Client: A phenylalanine in one of the target's loops meets several side chains of my 64-residue minibinder. The target is a DUF1830 domain-containing protein from Oscillatoriales, possibly a single domain of it.

Target sequence: MTIALDRLPKKQEQKFLCFYVNTTHKMQIARISNVENQYWERAVFPGERFLFEGVPEAELEIHQAQENGEIRCERFLCQDLKVDE

Starting binder: MRKRSREEFLRKFYEYFRDFVAYVIYKLREEEEGEKESREELIERHMKQFRRMIEYLFDQFKEQ

Here is the predicted structure of the unmutated complex.
Amino acid sequence: MTIALDRLPKKQEQKFLCFYVNTTHKMQIARISNVENQYWERAVFPGERFLFEGVPEAELEIHQAQENGEIRCERFLCQDLKVDE
Amino acid sequence: MRKRSREEFLRKFYEYFRDFVAYVIYKLREEEEGEKESREELIERHMKQFRRMIEYLFDQFKEQ
């Protein structure tokens, strides 16, 4: 797990645990850049999965190189990636 | 088998490295337009991801 559970704030209902898995055969870069002071990024290789902290307005960006060398970016609202427990 | 495993490692390494370089170039353009971090911070962040790529490939080919 990439997040230490004791670092999750307990006073705010806005923070929640999210899950992502790379189901493709290509390397991806996962990143959050639309929330002030919570920028992070990591490489996600085929079949890898990880947990991360989300907030309601955060978007997880998934960047992947295309055959022509350009980067495709998919965006997911972190609320849609929330772990149900 | 040893030759085949080495060739597969090299092929995957080039594929992932090429894609990684494409992302680094993309990121440099984005930061040129808006966000800035120090040169050292940028290098450190990307070197962490490169290390992860090498470790991932090592693990994949040790399991074969």
């Amino acid at each position: 797990m990439t997040i230490a559970l004791d670092r999750l704030p307990k006073k705010q209902e806005q923070k929640f645990l999210c899950f992502y898995v790379n189901t493709t055969h290509k390397m991806q870069i996962a990143r959050i850049s639309n929330v002030e002071n919570q920028y992070w990024e990591r490489a996600v290789f085929p079949g890898e999965r990880f947990l991360f902290e989300g907030v309601p307005e955060a978007e997880l960006e998934i960047h992947q190189a295309q055959e022509n060398g350009e980067i495709r970016c998919e965006r997911f609202l972190c609320q849609d990636l929330k772990v149900d427990e | 088998m040893r030759k085949r495993s080495r060739e597969e490692f090299l092929r995957k390494f080039y594929e992932y490295f090429r894609d990684f370089v494409a992302y680094v170039i993309y990121k440099l353009r984005e930061e040129e337009e808006g966000e800035k971090e120090s040169r050292e911070e940028l290098i450190e962040r990307h070197m962490k991801q490169f290390r992860r790529m090498i470790e991932y490939l090592f693990d994949q080919f040790k399991e074969q």

Consultant: That is target F45, beside P46. Binder helix 2 lies over it and the strand from E41 to A43, while helix 1 reaches target K26, M27, I29 and H63. Every structure and effect here is a prediction, with no binding measurements behind it. Each trial is compared with the parent sequence, meaning the best design so far.

Client: The first trial is Q49L with Y56W, both in helix 2. What do the old residues touch?

Consultant: Q49 hydrogen-bonds to the target backbone at E41 and A43, and Y56 rests on target F45, P46 and E48, bonding to the P46 backbone. The modelled interaction gets stronger, and both replacements enter the parent sequence. L49 lies against target I29 and E41 through A43, and W56 against F45 and E48. Added nonpolar surface may outweigh the lost hydrogen bonds, though neither replacement can be credited alone.

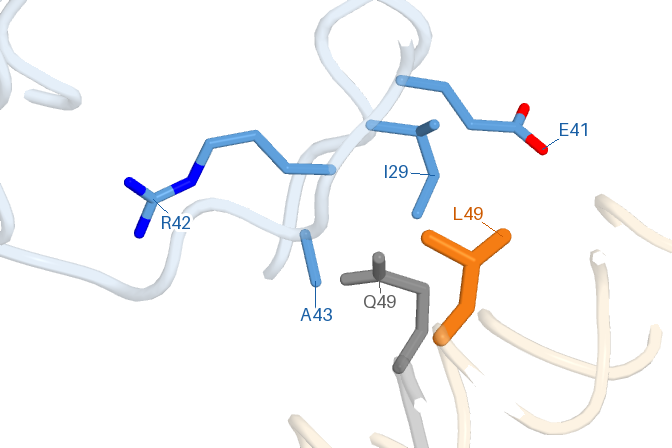
Q49L with target I29, E41, R42 and A43, showing the old side chain in gray, the new in orange and target residues in blue. Here and below, any dashes link polar atoms that lie close in one sampled model; only those that persist from model to model count as bonds in the text.

Client: What about F20H with R45H?

Consultant: F20 grazes target M27, while R45 hydrogen-bonds to target Y39 and forms a salt bridge with E41. This pair weakens the modelled interaction. H20 still just grazes M27, and H45 hydrogen-bonds to E41 but loses the salt bridge and Y39. Histidine probably lacks the needed reach and charge.

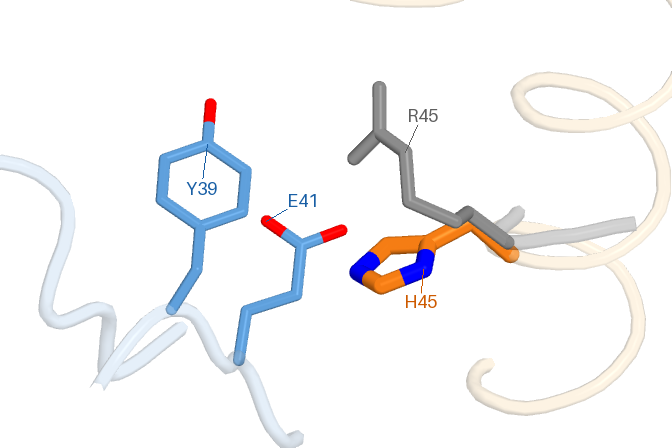
R45H with target Y39 and E41.

Client: And Y16I alone, in helix 1?

Consultant: Y16 leans on target M27, F45 and P46. The modelled interaction is essentially unchanged, so the parent sequence stays. I16 touches the same residues, suggesting that the aromatic ring is dispensable.

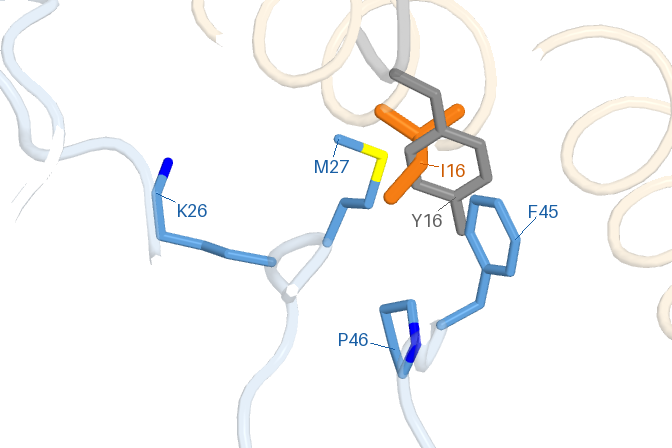
Y16I with target K26, M27, F45 and P46.

Client: Next comes R18D with W56V.

Consultant: R18 sits near the like charge of target K26, and W56 covers target F45 and E48. The modelled interaction becomes much weaker, with no reliable placement of the binder. Valine may be too small to cover F45, but losing R18 could matter too.

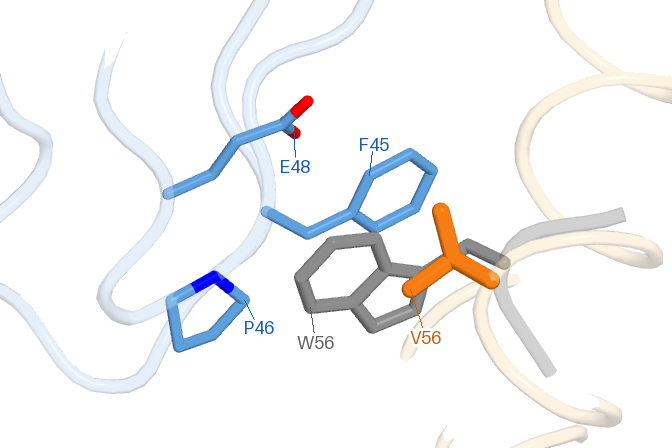
W56V with target F45, P46 and E48.

Client: How do Y16K, E30Y, R52M and W56E fare together?

Consultant: Y16, R52 and W56 all touch target F45, while E30 pairs with target R31 and R52 with target E48. They leave the modelled interaction far weaker and the binder's position uncertain. Plausibly, removing salt bridges and putting an acid near E48 both hurt.

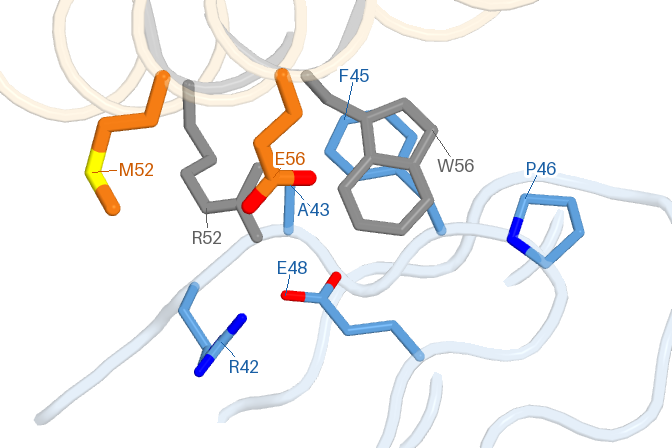
R52M and W56E, laid onto the earlier design's pose, with target R42, A43, F45, P46 and E48.

Client: What happens with D19R and Y23M?

Consultant: D19 forms a salt bridge with target K26 and touches A65. Y23 lies on target I29 and H63 and hydrogen-bonds to E41. The modelled interaction weakens sharply, and no dependable pose emerges. Arginine would face a like charge in K26, and methionine has no hydroxyl to offer E41.

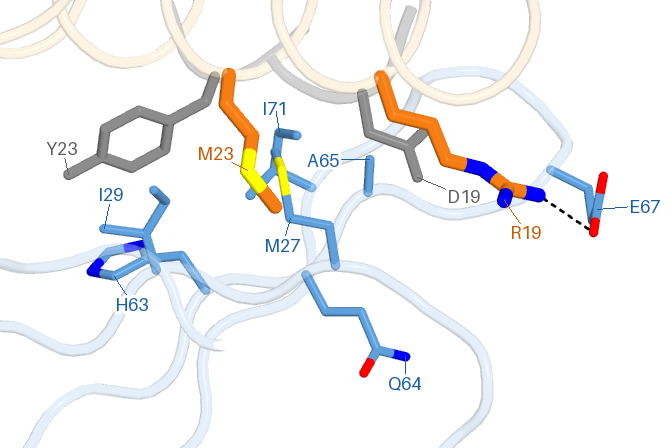
Y23M and D19R with target M27, I29, H63, Q64, A65, E67 and I71.

Client: Suppose the only replacement is F20M.

Consultant: F20 makes only glancing contact with target M27. Here the modelled interaction strengthens, and M20 is carried forward. It settles against M27, perhaps because a flexible chain fits where a rigid ring cannot. Binder K27 also gains a salt bridge with target E41.

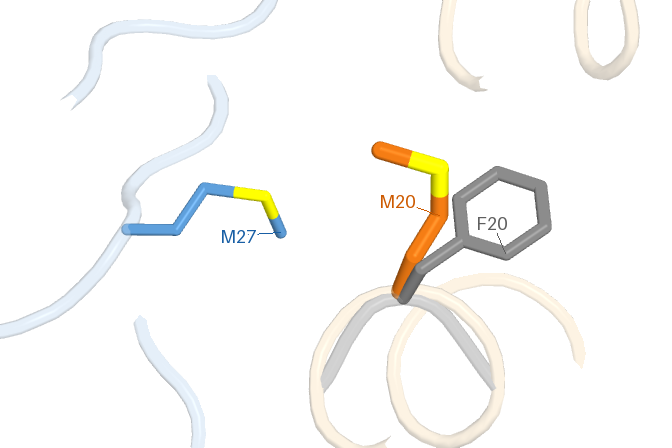
F20M with target M27.

Client: Then there are S5A, E7R, Y16N and K27M, all in helix 1.

Consultant: S5 and E7 have no lasting target contact. Y16 touches target M27, F45 and P46, and K27 pairs with target E41 but sits near the positive R31. The result is a stronger modelled interaction, so all four join the parent sequence. Binder M27 rests on target R31, while N16 only brushes target M27. Binder M20 now reaches target I29, M53 reaches target M27, and W56 reaches P46, though E30 loses its bridge to R31. Relieved repulsion and closer nonpolar contact may help, but the credit cannot be divided.

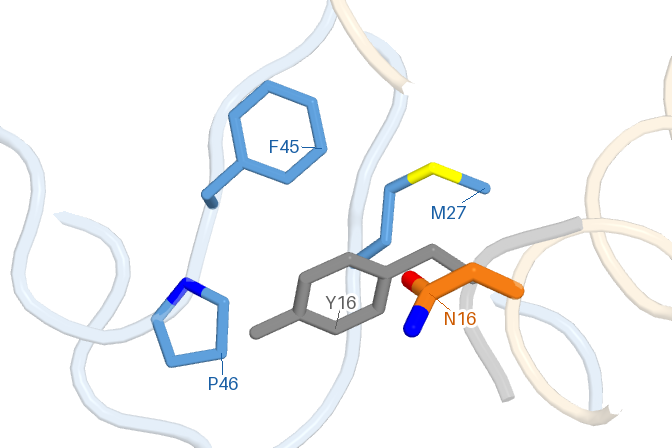
Y16N with target M27, F45 and P46.

Client: What does Y23M do by itself?

Consultant: Y23 still touches target I29 and H63 and bonds to E41. Without it, the modelled interaction is much weaker. M23 meets target M27, I29, Q64 and I71, but neither H63 nor E41. Those new contacts apparently cannot replace a ring that holds a hydroxyl toward E41.

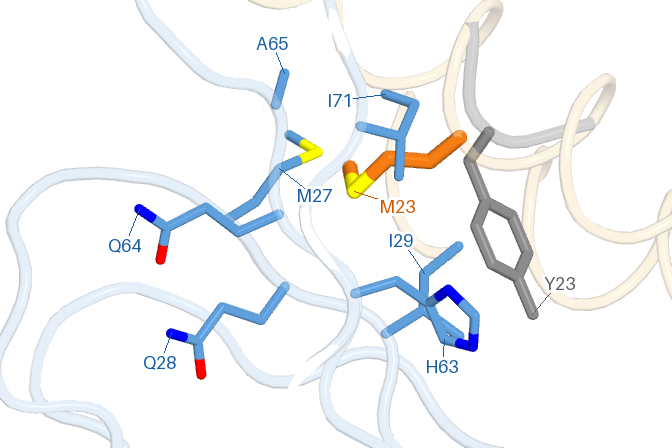
Y23M with target M27, Q28, I29, H63, Q64, A65 and I71.

Client: And N16E, Y23F, E31S and R52A?

Consultant: N16 and E31 skim target M27 and R31 respectively, Y23 bonds to target E41, and R52 touches target F45 and pairs with E48. A large weakening of the modelled interaction follows. F23 keeps I29 and H63 among its partners but cannot bond to E41, and A52 keeps F45 without the salt bridge. Either polar loss could contribute.

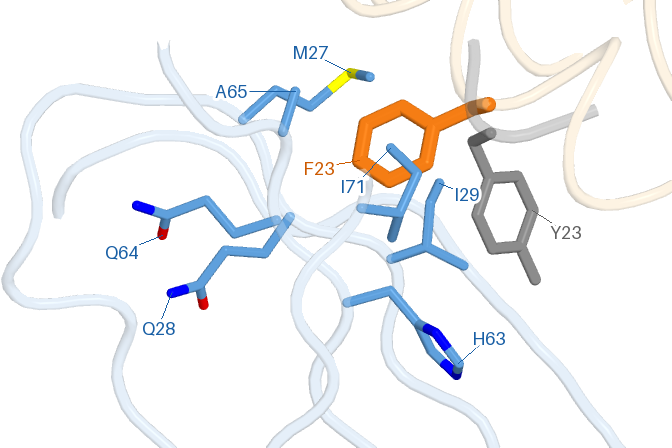
Y23F with target M27, Q28, I29, H63, Q64, A65 and I71.

Client: How about R52M with M53Y, neighbors in helix 2?

Consultant: Both old residues touch target F45, with R52 also bridging to E48 and M53 reaching target M27. The modelled interaction gets far weaker. M52 shifts to target R42 and A43, and Y53 keeps only F45. Losing the charge pair and the M27 contact may be responsible.

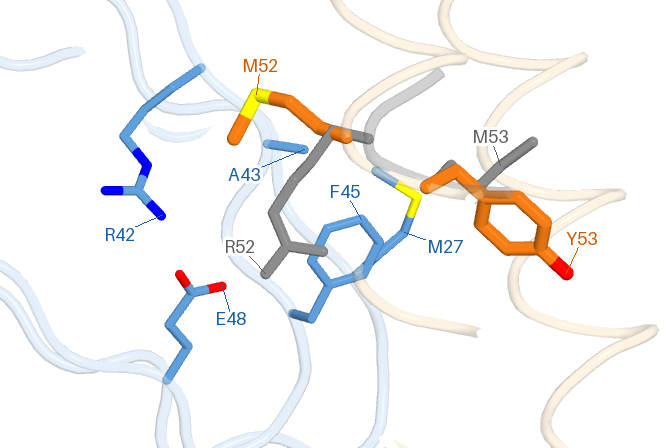
R52M and M53Y with target M27, R42, A43, F45 and E48.

Client: Take D19L with R45F.

Consultant: D19 pairs with target K26, and R45 pairs with target E41 and bonds to Y39. The modelled interaction comes out much weaker, with no trustworthy binding arrangement. Neither nonpolar replacement can form a salt bridge, which is a likely cause.

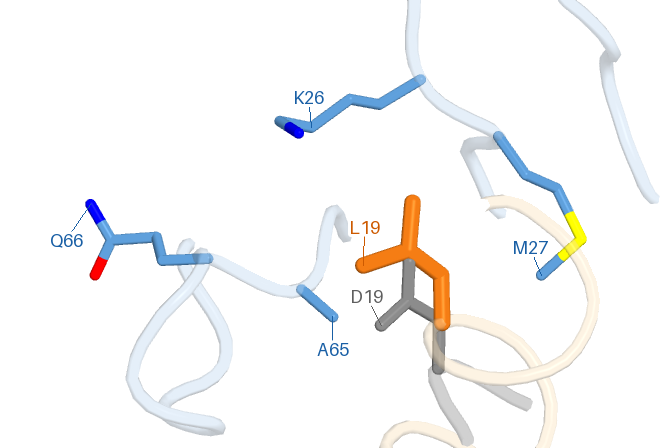
D19L with target K26, M27, A65 and Q66.

Client: What of R45Q with W56Y?

Consultant: R45 engages target Y39 and E41, while W56 lies over target F45 and P46. Together they make the modelled interaction weaker. Q45 merely touches Y39, and Y56 retains only F45. The missing charge and smaller ring may each cost something.

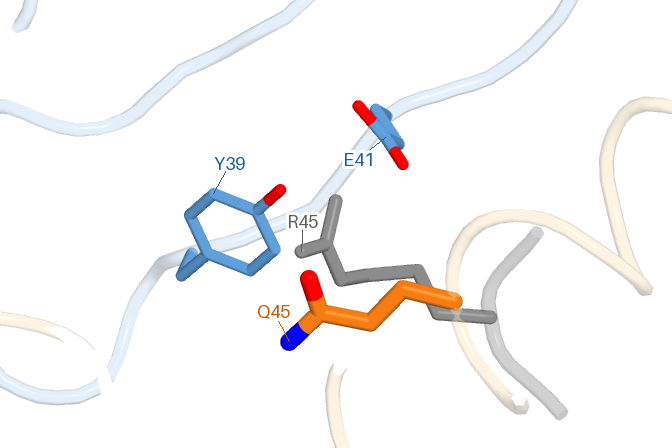
R45Q with target Y39 and E41.

Client: And R18W alone?

Consultant: R18's only notable feature is its closeness to the like-charged target K26. The modelled interaction turns far weaker. W18 finds no stable partner, and binder M20 and M53 lose target I29 and M27 respectively. The contacts do not explain why this position matters so much.

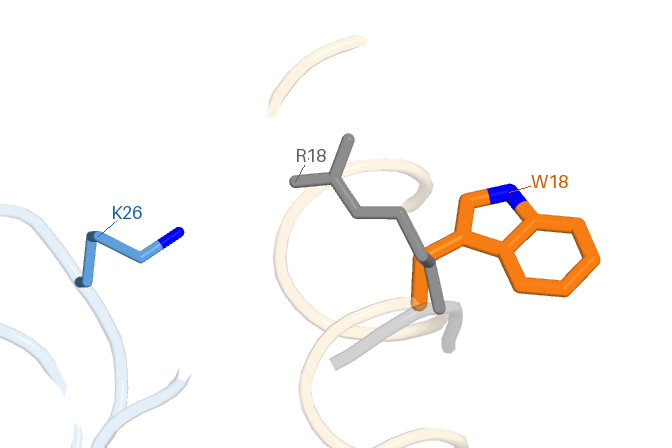
R18W with target K26.

Client: Consider R18A, Y23Q, E31K and L49D.

Consultant: R18 is near target K26, Y23 spans target I29, H63 and E41, E31 brushes target R31, and L49 lies on target E41 and R42. This set greatly weakens the modelled interaction. A18 and K31 hold no contacts, Q23 keeps I29 but trades E41 for a bond to the H63 backbone, and D49 touches only A43. An acid probably suits leucine's place beside E41 poorly, though the causes are entangled.

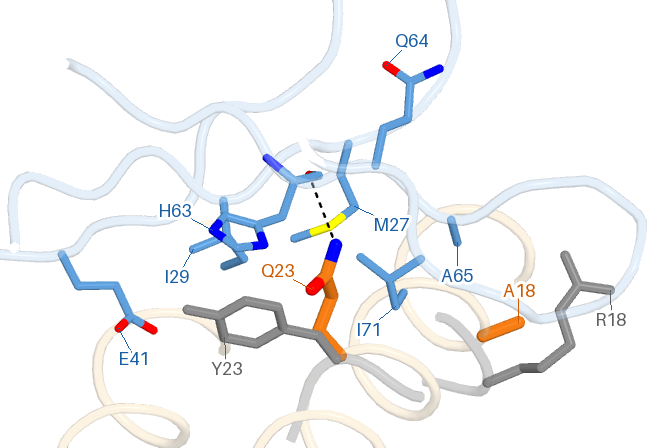
Y23Q and R18A with target M27, I29, E41, H63, Q64, A65 and I71.

Client: What follows from D19R, M20E, M27K and R52L?

Consultant: D19 and R52 pair with target K26 and E48 respectively, M20 touches target M27 and I29, and binder M27 touches target R31. The modelled interaction is far weaker, and the pose cannot be trusted. Likely liabilities include broken salt bridges, a charge against a nonpolar patch and renewed repulsion with R31.

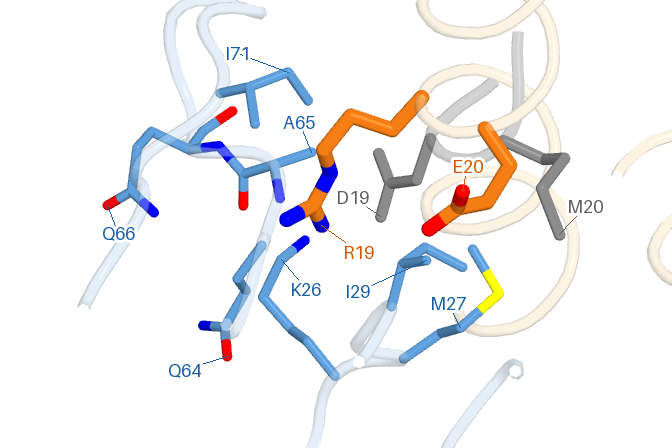
D19R and M20E, laid onto the earlier design's pose, with target K26, M27, I29, Q64, A65, Q66 and I71.

Client: And Y23E, M27D, R45H and R52Y?

Consultant: Y23 and R45 both engage target E41, binder M27 rests on target R31, and R52 pairs with target E48. The modelled interaction weakens greatly, and the binder sits differently. H45 moves to target I29, H63, Q64 and I71, Y52 bonds to E41, and the new acids scarcely meet the target. Too few of the original anchors seem to survive to hold the old pose.

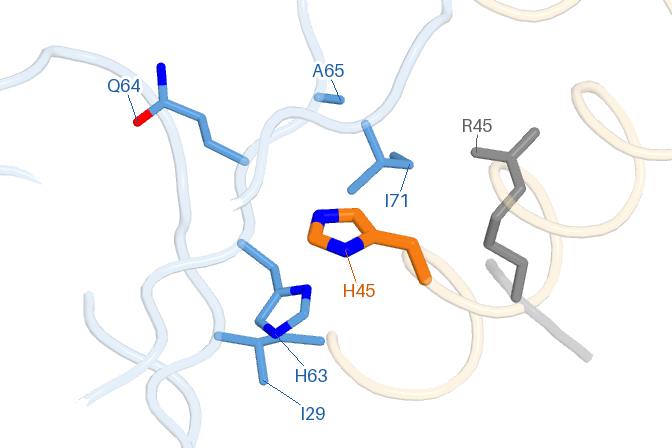
R45H, with the old binder laid onto the new pose, and target I29, H63, Q64, A65 and I71.

Client: What about D19R with Y26L?

Consultant: D19 pairs with target K26, and Y26 leans on target I71. The outcome is a much weaker modelled interaction, without a credible pose. Repulsion from K26 would fit every D19R variant, but that replacement never appears alone, and the shorter leucine may also miss I71.

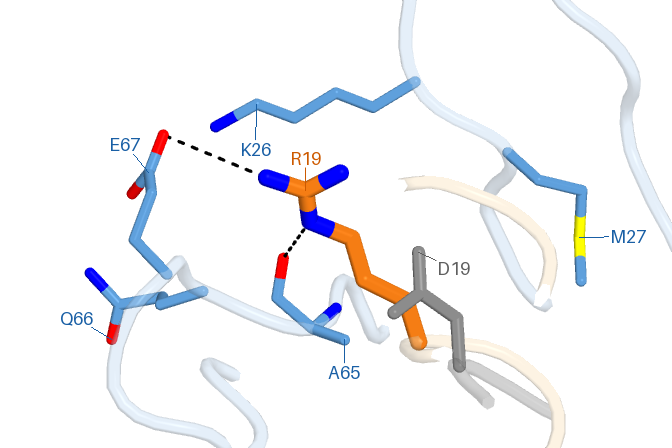
D19R with target K26, M27, A65, Q66 and E67.

Client: Which design is best overall?

Consultant: The one carrying S5A, E7R, Y16N, F20M, K27M, Q49L and Y56W. Its modelled interaction is far stronger than the starting binder's, and its interface is predicted with confidence.

Final binder: MRKRARREFLRKFYENFRDMVAYVIYMLREEEEGEKESREELIERHMKLFRRMIEWLFDQFKEQ

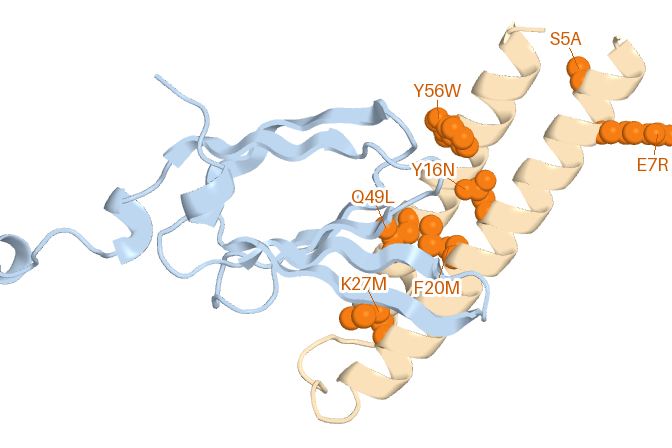
The whole final complex, with the target in pale blue, the binder in pale orange and side chains that differ from the start as orange spheres.

Client: So what does this target want from a binder?

Consultant: The predictions favor a nonpolar center with polar anchors around it. In helix 1, that means tyrosine at 23 for target I29, H63 and E41, flexible methionine at 20 for target M27 and I29, and aspartate at 19 for target K26. Y26 covers target I71, and methionine at 27 lies against target R31. In helix 2, they favor arginines at 45 and 52 for target E41 and E48, leucine at 49 along the strand, and M53 and a large ring at 56 over target F45. Position 16 tolerates some variety, while R18 seems worth keeping for reasons that remain unclear.

They argue against replacing Y23, removing those salt bridges, shrinking W56, or putting acids at 20, 49 or 56. Only the effects of Y16I, F20M, Y23M and R18W are seen in isolation, so the rest of this advice is less certain.